# Fitting a nanobody to the helices of a Bacillus integrase

This site on a Bacillus site-specific integrase posed a mixed chemical problem. Its helices and chain end presented hydrophobic side chains among charged groups and exposed backbone, so a binder had to cover the greasy parts while leaving the polar ones with partners. All structures and binding effects described here were predicted by computation, and none was measured.

Target sequence: MNNFQMNVESFLLHCDAKRLSRKTIRSYEQTLKLFASYLERELKVTDVDKVKPLHIRIYIKYLRRLHGMNHPERVRRIPVSAKRKLSEVIF

Starting nanobody: EVQLVESGGGLVQPGGSLRLSCAASGRWFSILKMGWFRQAPGQEREFVALIYINRPYTDYSDSAKGRFTISRDNAKNTVYLQMNSLKPEDTGVYFCAAKLISNPLRTYWGQGTQVTVSS

Numbering runs sequentially along each chain and follows no antibody scheme. In the starting design, the first lead, CDR3 reached the target's N-terminal helix, while framework and CDR residues surrounded the target's terminal F91.

## 1. W28->T/R106->Y

The first candidate carried W28->T/R106->Y, and predicted binding was greatly diminished. In CDR3, R106 had hydrogen-bonded to target H14, close to the like charge of K18, whereas W28 in CDR1 had no steady partner. No reliable complex emerged to show which swap was responsible.

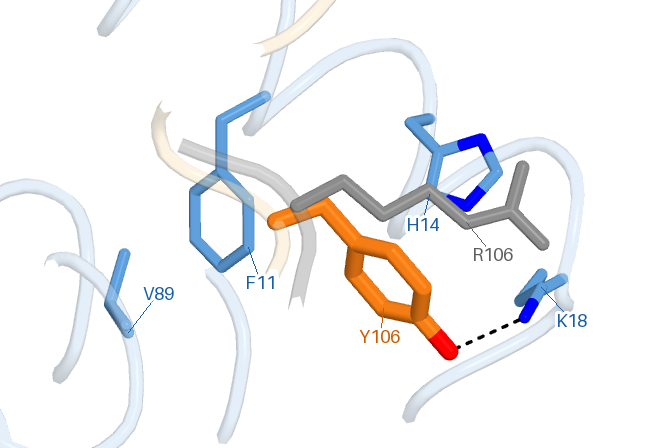
R106->Y is shown with target F11, H14, K18 and V89, with the old side chain gray, the new one orange and the target's residues blue. In every panel, a dashed line is a polar contact in that particular model; the text follows the consensus of the predictions, so the two can differ.

## 2. L50->P/K99->R

The binder bearing L50->P/K99->R was predicted to engage far less tightly than the current lead, and could not be placed reliably. L50 in CDR2 had touched target P53 and F91, and K99 in CDR3 had hydrogen-bonded to the target's V89 backbone. Proline may have distorted its strand, or arginine may have been too bulky.

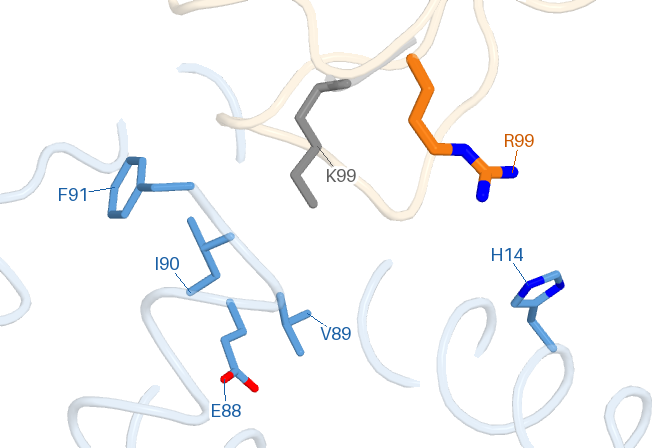
K99->R is shown with target H14 and E88 through F91.

## 3. K99->L/P104->A

With K99->L/P104->A, the modelled hold became far looser, and the pose uncertain. Leucine lacks the amine that K99 had offered the target's V89 backbone, while alanine gave up the rigid CDR3 proline that had rested on target V48. Either loss could have mattered.

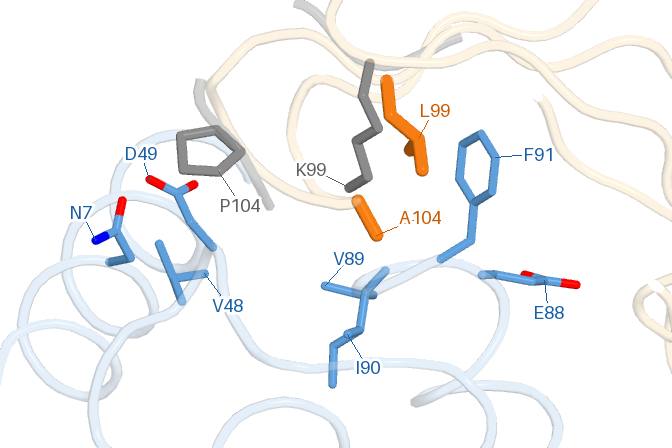
K99->L/P104->A is laid onto the earlier pose, near target V48, V89 and F91.

## 4. G35->K/L105->Y

The prediction for G35->K/L105->Y was a large setback, with no dependable binding mode. In CDR3, L105 had nestled among target V8, F11, V48, V89 and I90, and G35 in CDR1 had grazed target F91. Both swaps added bulk and polarity where room was probably scarce.

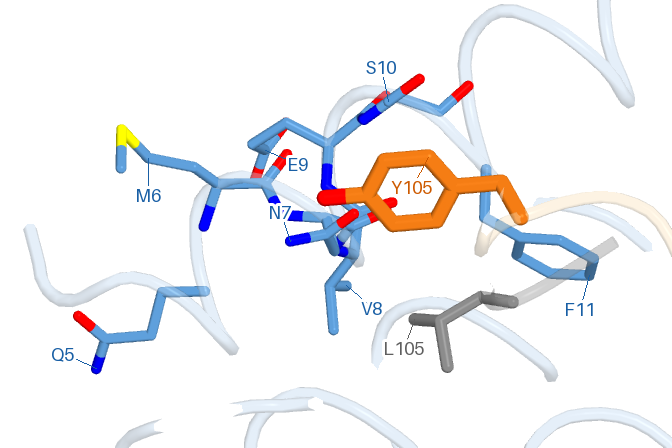
L105->Y is laid onto the earlier pose, beside target Q5 through F11.

## 5. P104->L/T107->A

Against the target, P104->L/T107->A made for a far worse predicted binder, whose position was unresolved. Alanine removed the hydroxyl of T107, a CDR3 residue that had hydrogen-bonded to the target's E88 backbone and touched F91. Replacing proline may also have relaxed the loop beside target V48.

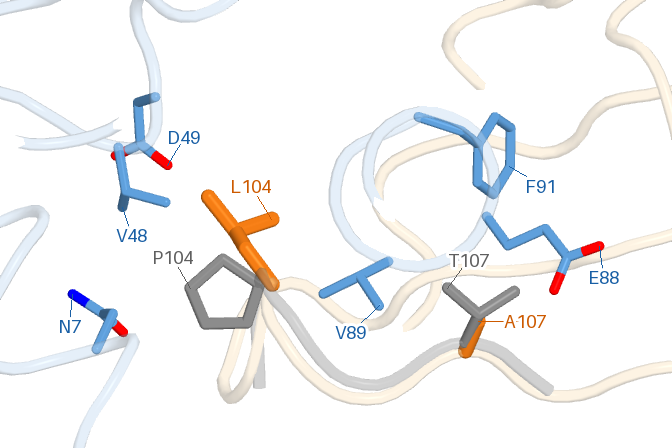
P104->L/T107->A is laid onto the earlier pose, near target V48, E88 and F91.

## 6. L105->Y/R106->H

Next came L105->Y/R106->H, which sharply diminished computed binding and left no trustworthy pose. Tyrosine may again have overfilled leucine's hydrophobic niche, although the loss of arginine's hydrogen bond to target H14 could also have contributed.

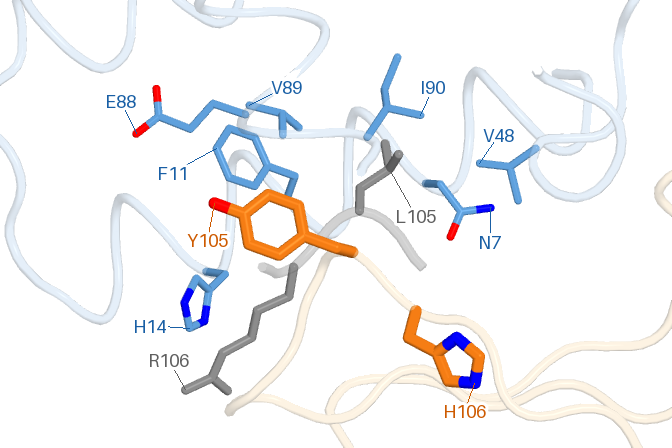
L105->Y/R106->H is shown with target F11, H14, V48 and V89.

## 7. F29->S/R106->Y

The binder bearing F29->S/R106->Y was predicted to engage more tightly, and became the current lead. Where arginine had contacted target H14, tyrosine lay across F11, H14, C15 and K18, plausibly covering more helix while relieving charge repulsion. Elsewhere, binder K33 moved its backbone hydrogen bond from target F91 to I90, and binder K99 gained one to target E88.

CDR1 position 29 made no steady contact before or after. Because candidate 1 carried the same tyrosine, the CDR1 swaps evidently mattered, perhaps through loop shape, and tyrosine could not take sole credit.

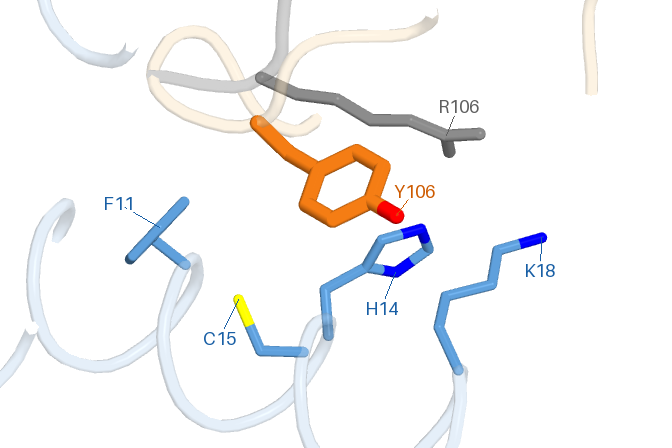
R106->Y is shown with target F11, H14, C15 and K18.

## 8. N103->Y/Y106->T

With N103->Y/Y106->T, the predicted hold was looser. In CDR3, N103 had hydrogen-bonded to the target's S10 backbone, but its replacement found no steady partner. The small threonine at 106 kept only target H14, and binder Y108 lost its hydrogen bond to that histidine. Thinner coverage of the helix was the likely cost.

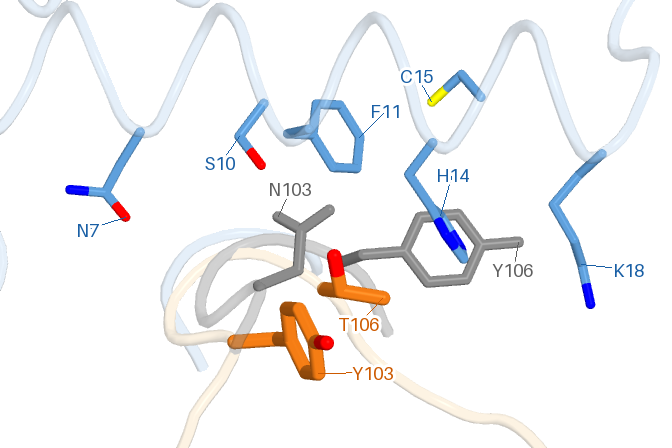
N103->Y/Y106->T is shown with target S10, F11, H14, C15 and K18.

## 9. K99->F/P104->Q

K99->F/P104->Q amounted to a large computed setback, without a credible pose. Phenylalanine could not reproduce lysine's hydrogen bonds to the target's E88 and V89 backbone, and glutamine may have loosened the turn where proline had met target N7.

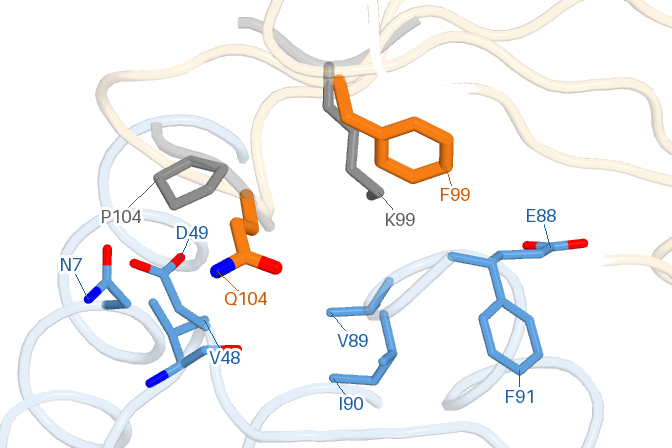
K99->F/P104->Q is laid onto the earlier pose, near target N7, E88, V89 and F91.

## 10. Y57->D/P104->S

Y57->D/P104->S made for a worse binder in the prediction. Y57 in CDR2 had only brushed target K52, and binder P104 had leaned on target N7, but neither replacement made steady contact. Binder N103 also lost its hydrogen bond to target S10, suggesting that the neighbouring proline had helped shape the loop.

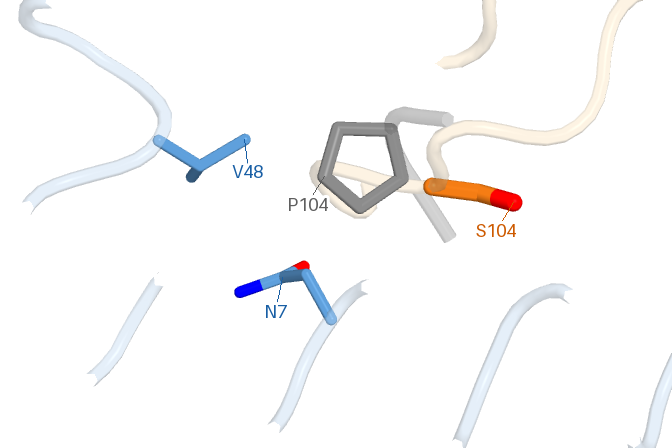
P104->S is shown with target N7 and V48.

## 11. T107->R/Y108->F

This candidate carried T107->R/Y108->F, and expected binding fell steeply, leaving no settled pose. In CDR3, T107 had hydrogen-bonded to the target's E88 backbone, and Y108 to target H14. Both hydroxyls were removed, and the long arginine may also have crowded the interface.

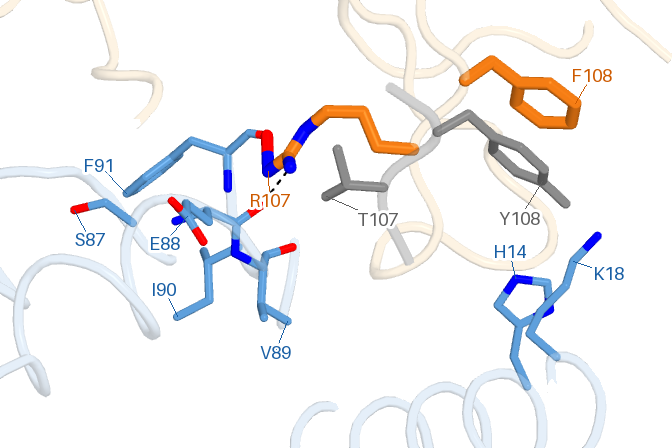
T107->R/Y108->F is shown with target H14, K18, E88 and F91.

## 12. K33->L/L50->F

The binder bearing K33->L/L50->F was modelled as engaging far less tightly than the current lead, in no definite orientation. Leucine could not replace the hydrogen bond from K33 in CDR1 to the target's I90 backbone. Phenylalanine may have been too large where L50 had met target F91.

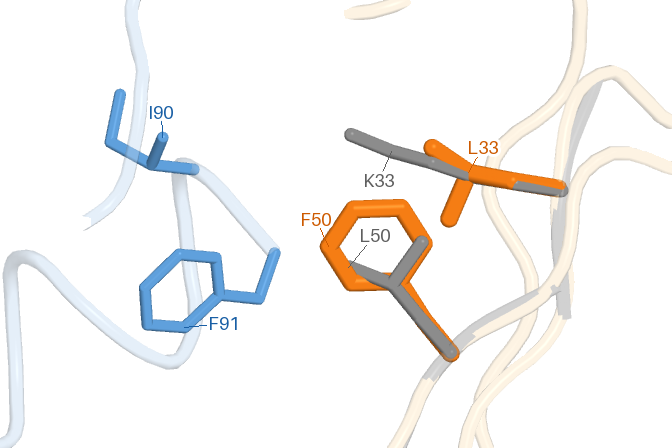
K33->L/L50->F is laid onto the earlier pose, beside target I90 and F91.

## 13. K33->Y/L105->I

After K33->Y/L105->I, the computed hold was far looser and the placement unreliable. Tyrosine removed the amine beside the target's chain end. Isoleucine kept leucine's size but branches nearer the backbone, which may have fitted poorly among target F4, V8, F11, V48 and V89.

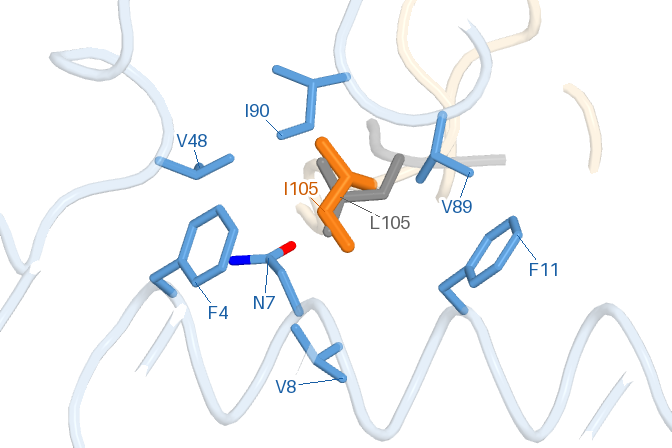
L105->I is shown with target F4, V8, F11, V48 and V89.

## 14. Y106->W/Y108->P

For Y106->W/Y108->P, the prediction was a major setback with no convincing complex. Tryptophan may have outgrown tyrosine's footprint between target F11 and K18. Proline removed the side chain that had hydrogen-bonded to target H14, and may have bent CDR3.

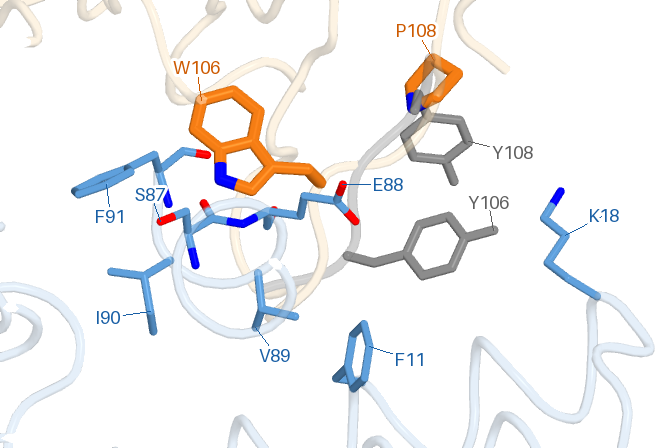
Y106->W/Y108->P is laid onto the earlier pose, near target F11, K18 and E88.

## 15. D59->W/L105->I

D59->W/L105->I made for a much worse modelled binder that lacked a dependable pose. D59 in CDR2 had only skimmed target P53, whereas binder L105 had been well enclosed. This second loss with isoleucine suggested that leucine's shape mattered, though the bulky tryptophan could not be excluded.

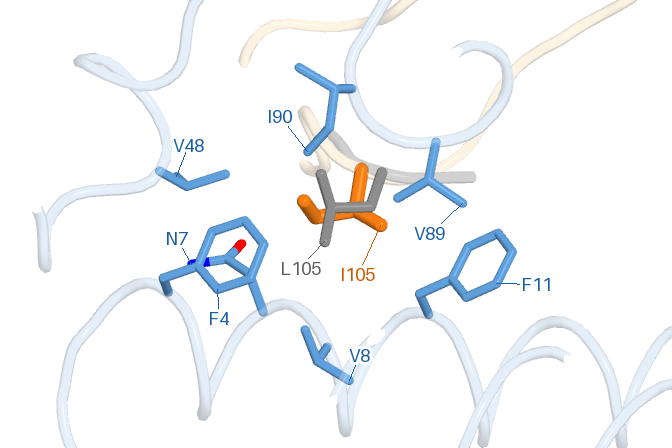
L105->I is shown among target F4, N7, V8, F11, V48 and V89.

## 16. L105->Q/T107->R

Here the swaps were L105->Q/T107->R, and predicted binding was greatly diminished, with the geometry left uncertain. Burying glutamine's amide in leucine's hydrophobic niche would probably be costly, and arginine may have disrupted threonine's close approach to the target's E88 backbone.

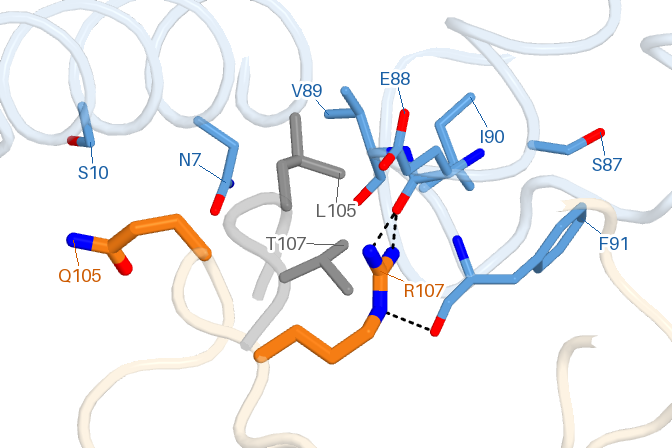
L105->Q/T107->R is shown with target N7, S10, E88 and V89.

## 17. I53->W/Y57->D

The binder bearing I53->W/Y57->D was predicted to engage more tightly than the current lead, and replaced it. Neither new CDR2 residue made steady contact, and of the old pair only Y57 had grazed target K52. Binder K33, A97 and T107 regained contacts with target F91, while binder K99 lost its hydrogen bond to target E88. Those shifts also appeared in candidate 10, which shared Y57->D and fared worse, so contacts alone did not explain the gain.

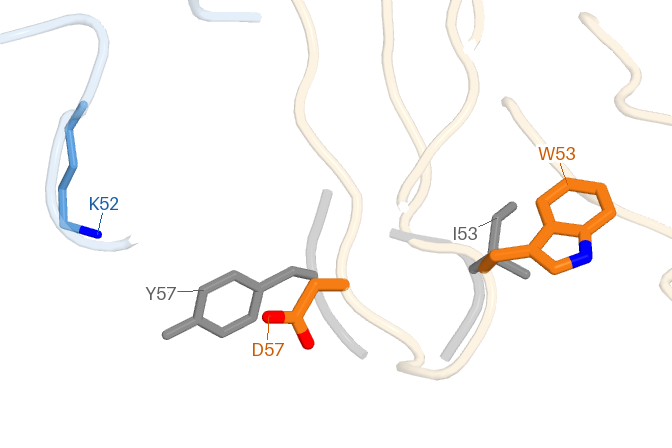
I53->W/Y57->D is shown with target K52.

## What this target wants from a binder

The best design carried F29->S/I53->W/Y57->D/R106->Y. It was predicted to bind far better than the start, with a confidently modelled interface.

Final nanobody: EVQLVESGGGLVQPGGSLRLSCAASGRWSSILKMGWFRQAPGQEREFVALIYWNRPDTDYSDSAKGRFTISRDNAKNTVYLQMNSLKPEDTGVYFCAAKLISNPLYTYWGQGTQVTVSS

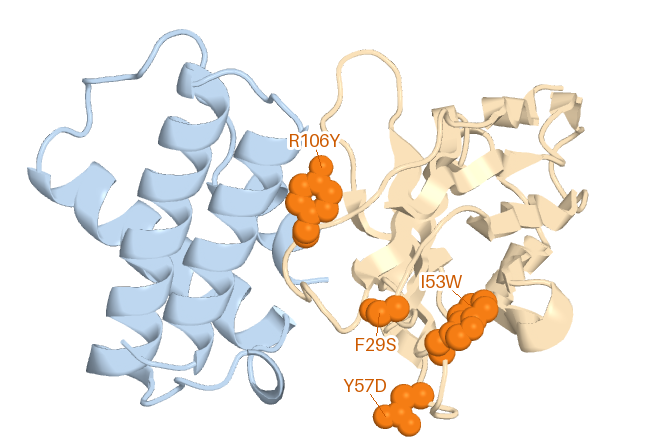
The final complex is shown with the target pale blue, the binder pale orange and the side chains that differ from the start as orange spheres.

Along the target's N-terminal helix, the predictions favored a binder with leucine at 105 in the hydrophobic niche and tyrosine at 106 spanning target F11 to K18. Proline at 104 probably shaped that loop, flanked by hydrogen bonds from binder N103 and Y108.

At the target's chain end, they favored binder K33, K99 and T107 as backbone partners, with binder F37, F47, L50 and A97 enclosing target F91. Framework R45 added a salt bridge to target E88.

The predictions disfavored candidates that removed those hydrogen-bonding groups, replaced the proline or reshaped the leucine, although paired swaps left individual blame uncertain. Apart from tyrosine at 106, the favored swaps lay outside the steady contacts and left this core intact.